User: The target is the biotin carboxyl carrier protein of acetyl-CoA carboxylase from Actinomycetota: MSTMNAQLPGVFYRRPSPEQDPFIEEGGTVEPGQLVALIEVMKTFNEVKADRSGTISKFLLNEGDEVEAGQGIVEVDEA

The starting antibody Fv, with heavy (HC) and light (LC) chains each numbered sequentially, is: VH: EVQLVESGGGLIQPGGSLRLSCAASGFTLRNERMSWVRQAPGKGLEWVSVIKLGDKTYYADSVKGRFTISRDNSKNTLYLQMSSLRAEDTAVYYCARNWGPVFAYWGQGTMVTVSS VL: DIQMTQSPFTLSASVGDRVTITCRASQSSNNFLNWYQQKPGKAPKLLIYANTSLYSGVPSRFSGSESGTDFTLTISSLQPEDFATYYCQQQVNHTYTFGQGTKVEIK

Computed backbone of the complex, before any changes:
């Protein structure tokens, strides 16, 4: 179990747009490079990609939450 | 197929209490930012309250201390507990799912009338 | 903190007209502005988000723009189904503010 951290400060989004499903749900599997979220910085959306393989166990932020660089955004079960 | 269905509105006297419900379907409410927005007859939209991850809550000044937003994730239902109701609380109350600052999905509303 | 002033309150127009609705923020912010359409007896619907992005299913005759603290919703050629009330909205800090609305009526 490890925590993936934000690399940018900004506003966190789980969905690419208001009507689309989240990039990934809790219980979903990820691989390095896979999109998992967006962080909006000064009206620019920046992609957040997984840096490890595993199963998403828990999101630590909600749509529209402010995030700081280094803050945990998702817990990943790597085993 | 996202649906939000409000209920619990009705006629209540000033000073009374009422609990509104919003049943969500087509998504799991637990991890979503959810809001209540109201509209007095013939008037504009007014945001009332929001609940976020970790059950953090925020309120419009006009309802602070009188209204409480909450949810029951096992029932996939959002609530608005209203107390010390006033005539100016008379409105259609909408439940909405947010995408950050955006009100993306809306229910059809439930009417609350506060009158003697 | 930030107040949203919509103008005009009421607008009379004919089918085919170009319609412009303005929303002014009381001070500059780094926040997106959103637009909603509401027909009588119905819930509001998201129309435009993040200043200029069309929500799914919204016709291309709708557009949004920003200049300073002025935000504009434009309907390039008004259709019968566009007679409705339009609201702008922003989030600032943890609260949300709507404009007072602009009713577009048939002339």

Expert: Every structure and every gain, loss or tie described here is computed rather than measured.

User: HC L53 lies against target L60, L61 and N62, and LC F32 against target E40, K43 and F45. Is the HC L53T, LC F32V variant worse at binding than the starting parent?

Expert: Yes, it is predicted to be far worse, with no reliable pose. Both side chains shrink, probably sacrificing packing, but either could be responsible.

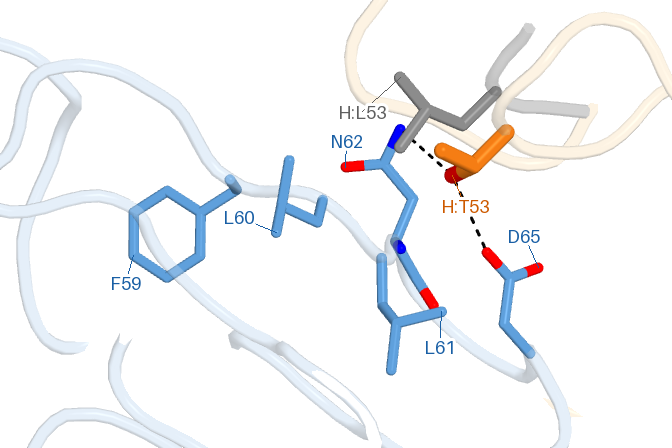
HC L53T near target L60, L61 and N62, with the old side chain gray, the new orange and target residues blue. In every panel, a dashed line is a polar contact in that particular model; some don't hold up in repeat predictions, and the text doesn't count them.

User: HC A104 rests on target P18. Does HC A104S lose affinity?

Expert: No, predicted affinity is about the same, and the parent stays. Serine still meets P18, probably because it is nearly as small as alanine.

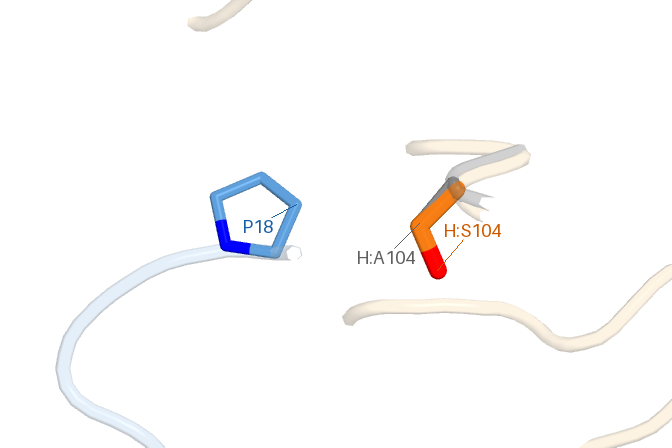
HC A104S beside target P18.

User: HC R33 forms a salt bridge with target D65 and hydrogen bonds to the backbone of target E63 and G64. HC Y105 contacts target E19. Does HC R33F with HC Y105M retain, exceed or fall short of the parent's binding?

Expert: It is predicted to fall far short, without a dependable placement. Phenylalanine cannot replace arginine's polar bonds, though losing the tyrosine ring may also matter.

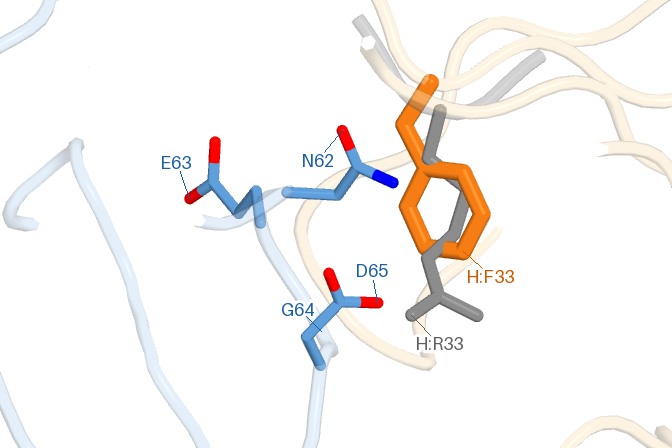
HC R33F near target E63, G64 and D65.

User: HC E32 pairs with target R15, while LC N51 grazes target K43. Could HC E32Q with LC N51W weaken the interaction?

Expert: Yes, a large weakening is expected, and the bound arrangement is uncertain. Neutralizing the salt bridge or adding a bulky ring could each explain it.

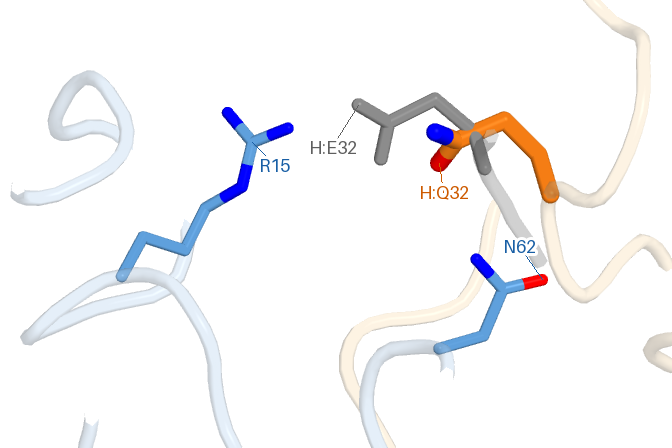
HC E32Q near target R15 and N62.

User: HC V102 skims target P18, and LC N30 sits against target M42. Is the HC V102T, LC N30R variant worse than the parent?

Expert: Yes, modelled binding is worse. Threonine makes no consistent contact, while arginine still meets M42. A positive charge near target K43 may be unfavorable, as may a hydroxyl replacing valine's methyl.

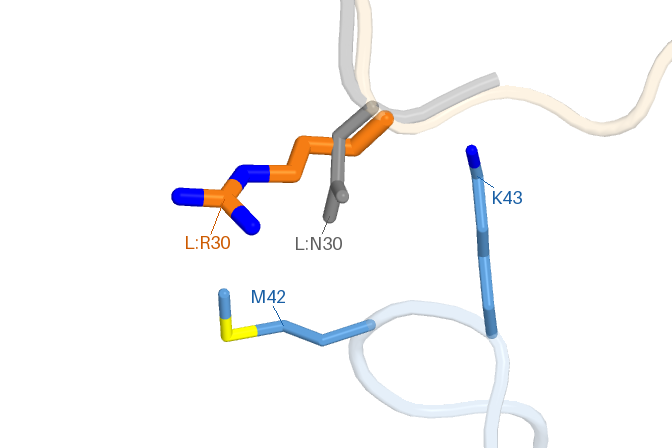
LC N30R beside target M42 and K43.

User: HC W99 nestles among target Y13, R15 through P18, and F45, hydrogen bonding to target E63 and the R15 and S17 backbone. Does HC W99Y lose affinity when combined with HC L53T, beside target L60 through N62?

Expert: Yes, predicted affinity drops sharply, and no clear pose emerges. Tyrosine probably cannot reproduce the indole's broad packing and bonding geometry, but HC L53T also appears in an earlier large loss.

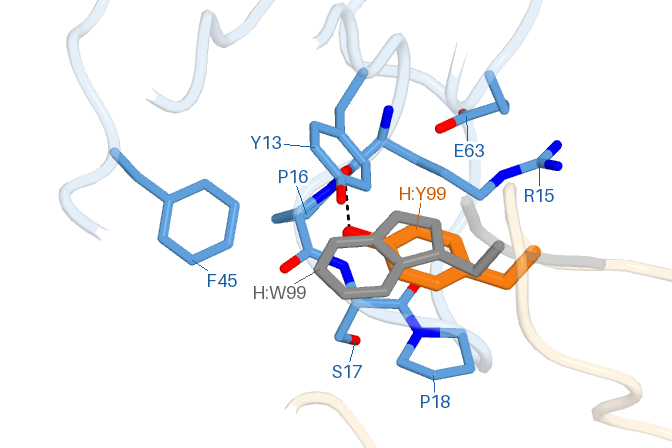
HC W99Y among target Y13, R15, P18, F45 and E63.

User: HC R97 sits near the like-charged target R15, and HC G100 brushes target Y13, E63 and G64. Does HC R97L with HC G100N match, beat or trail the parent?

Expert: Its computed binding trails far behind, with no trustworthy pose. Any relief of repulsion seems outweighed, perhaps because arginine supports the loop or asparagine crowds the space around glycine.

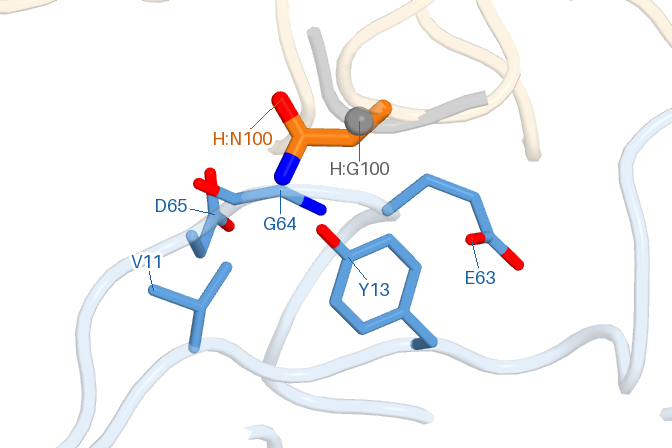
HC G100N laid onto the parent's pose, near target Y13, E63 and G64.

User: HC L53 contacts target L60 through N62, and HC W99 the target surface around R15. Could HC L53Y with HC W99F weaken binding?

Expert: Yes, the predicted loss is large, leaving the docking unresolved. Phenylalanine is smaller than tryptophan and lacks its hydrogen bond donor, a plausible cause, although this pair cannot separate the edits.

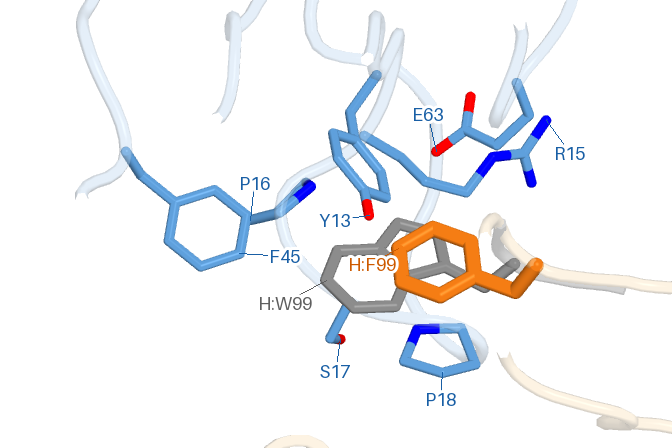
HC W99F among target Y13, R15, P18, F45 and E63.

User: LC N30 rests on target M42, and LC N31 just reaches target K43. Is the LC N30D, LC N31L variant worse at binding?

Expert: No, it is predicted to bind better and becomes the parent. Aspartate lightly touches M42 and K43, and leucine grazes K43. A negative charge near that lysine may help, but these faint contacts do not explain the gain.

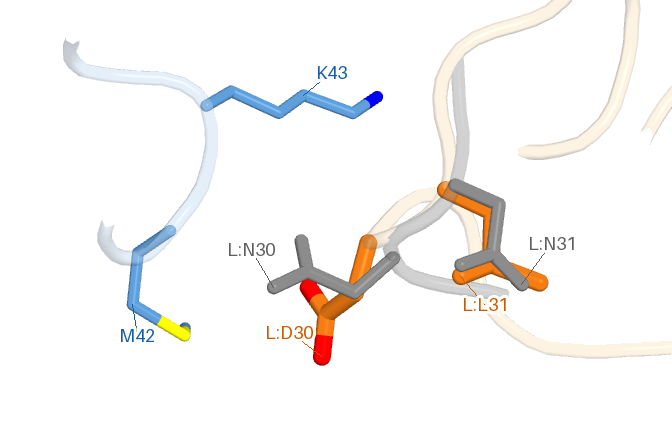
LC N30D and LC N31L near target M42 and K43.

User: HC N31 hydrogen bonds to target E26 and, through its backbone, target N62. HC A104 contacts target P18. Does HC N31G with HC A104S lose affinity?

Expert: Yes, much of the predicted affinity is lost. The N62 bond and P18 contact survive, but the E26 bond goes. Since HC A104S alone is neutral on the earlier parent, glycine is the likelier cause, perhaps also by loosening the loop.

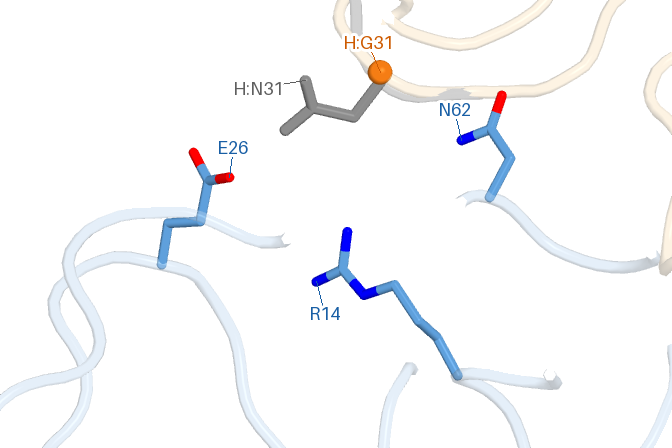
HC N31G near target R14, E26 and N62.

User: HC L53 still lies along target L60 through N62, and HC A104 on target P18. Does HC L53Y with HC A104S retain, exceed or fall short of the parent's binding?

Expert: It is predicted to exceed it, and both edits carry forward. Tyrosine extends the packing to target F59 and hydrogen bonds to the F59 and L60 backbone. Serine stays on P18, now joined by HC V102. Tyrosine's reach and hydroxyl probably supply the gain, which points to HC W99F as the trouble in the earlier pairing.

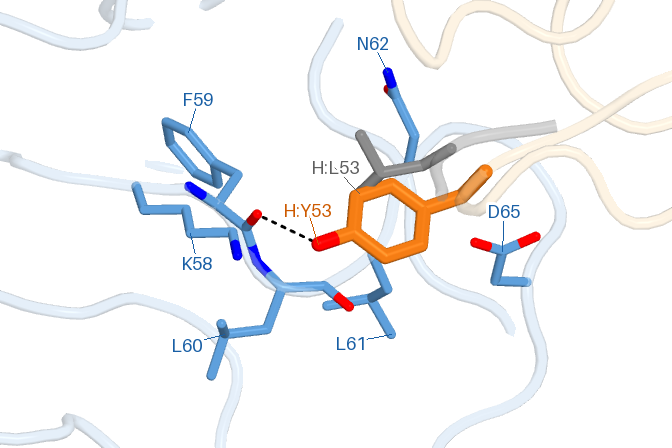
HC L53Y beside target F59, L60, L61 and N62.

User: HC Y105 leans on target E19 and bonds to its backbone, while LC D30 skims target K43. Could HC Y105S with LC D30E weaken the interaction?

Expert: Yes, weaker binding is expected. Serine has no lasting contact, and glutamate only brushes K43. HC N98 gains a backbone hydrogen bond to target R15, but HC E32 loses its salt bridge there and HC V102 its packing against target P18. Removing the ring may unsettle its neighbors, though neither edit is isolated.

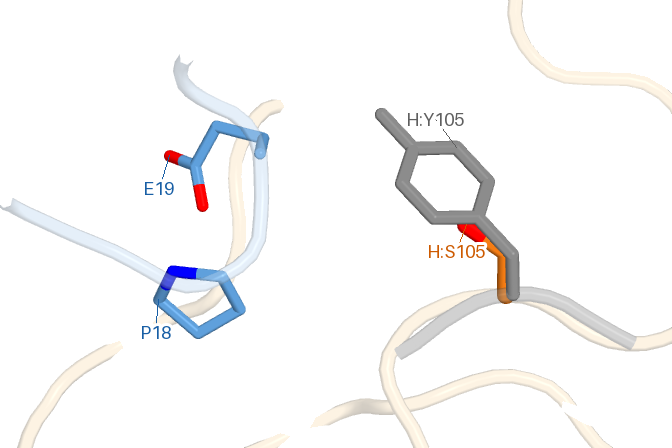
HC Y105S near target P18 and E19.

User: HC R33 engages target E63, G64 and D65, and HC S104 touches target P18. Is the HC R33I, HC S104I variant worse than the parent?

Expert: Yes, modelled binding is far worse, with no convincing complex. Isoleucine cannot make arginine's polar bonds, and it may be too bulky at HC 104.

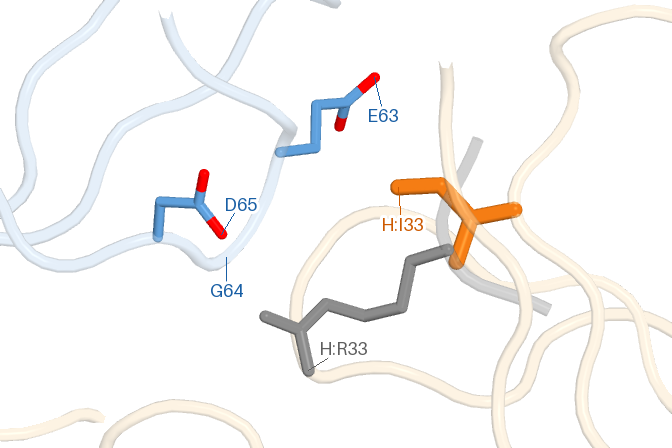
HC R33I near target E63, G64 and D65.

User: LC Y55 lies against target P18 and E19. Does LC Y55S lose affinity?

Expert: No, it gains predicted affinity and becomes the parent. Serine hydrogen bonds to E19, and LC S56 trades its packing there for a backbone hydrogen bond. The charged glutamate seems better served here by small donors than by a ring.

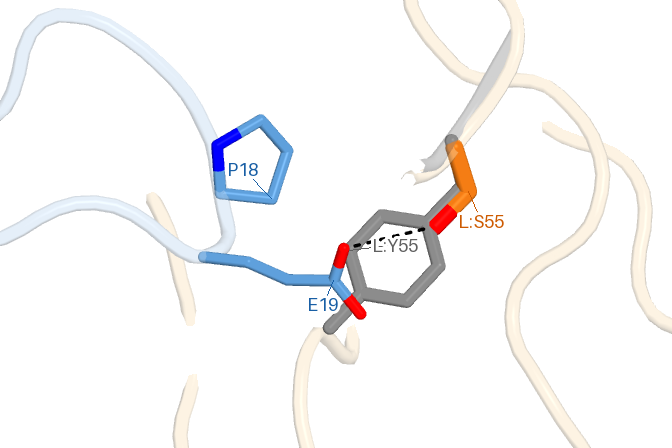
LC Y55S beside target P18 and E19.

User: HC R33 still bonds to target E63, G64 and D65, and LC D30 now rests on target M42. Does HC R33L with LC D30L match, beat or trail the parent?

Expert: Its predicted binding trails, so the parent stays. HC L33 merely packs against E63, LC L30 grazes target M42 and K43, and HC W99 loses its bond to the target S17 backbone. Losing arginine's bonds probably hurts, though removing aspartate may contribute.

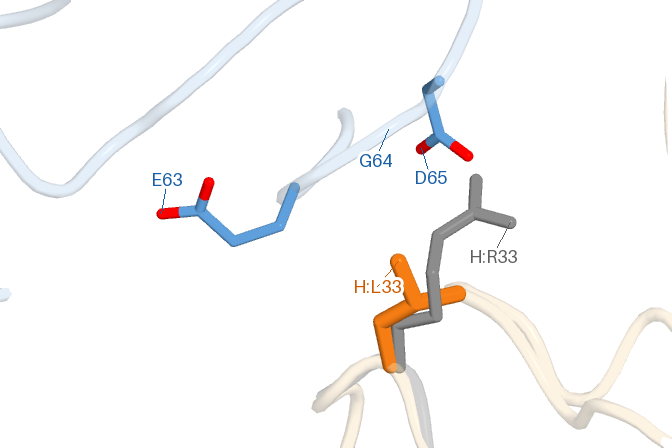
HC R33L near target E63, G64 and D65.

User: Which design is best overall?

Expert: The one carrying HC L53Y and A104S with LC N30D, N31L and Y55S, predicted to bind far better than the start, with a confidently modelled interface: VH: EVQLVESGGGLIQPGGSLRLSCAASGFTLRNERMSWVRQAPGKGLEWVSVIKYGDKTYYADSVKGRFTISRDNSKNTLYLQMSSLRAEDTAVYYCARNWGPVFSYWGQGTMVTVSS VL: DIQMTQSPFTLSASVGDRVTITCRASQSSDLFLNWYQQKPGKAPKLLIYANTSLSSGVPSRFSGSESGTDFTLTISSLQPEDFATYYCQQQVNHTYTFGQGTKVEIK

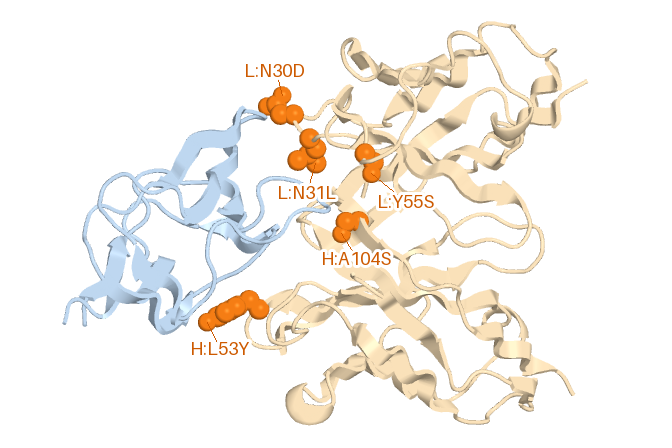
The final complex, with the target pale blue, the binder pale orange and side chains that differ from the start as orange spheres.

User: What does this target want from a binder?

Expert: The predictions favor an aromatic anchor surrounded by complementary charges. HC W99 provides broad packing and hydrogen bonds around target R15 through P18, while LC F32 covers target E40, K43 and F45. Basic HC R33 and K52 pair with target D65, and HC R30 with target E26. Acidic HC E32 meets target R15, and LC E66 meets target K43.

They also favor tyrosines at HC 53 and 105, which both pack and bond to the target backbone, a small residue at HC 104 against target P18, and serine at LC 55 bonding to target E19. LC D30 and L31 are favored as a pair.

The edits to avoid appear to be hydrophobic replacements for HC R33, smaller rings at HC 99 and glycine at HC 31. Shrinking LC F32 or HC Y105, neutralizing HC E32, and altering HC R97 and G100 also accompany predicted losses. All these cautions come from paired edits, so individual blame remains an inference.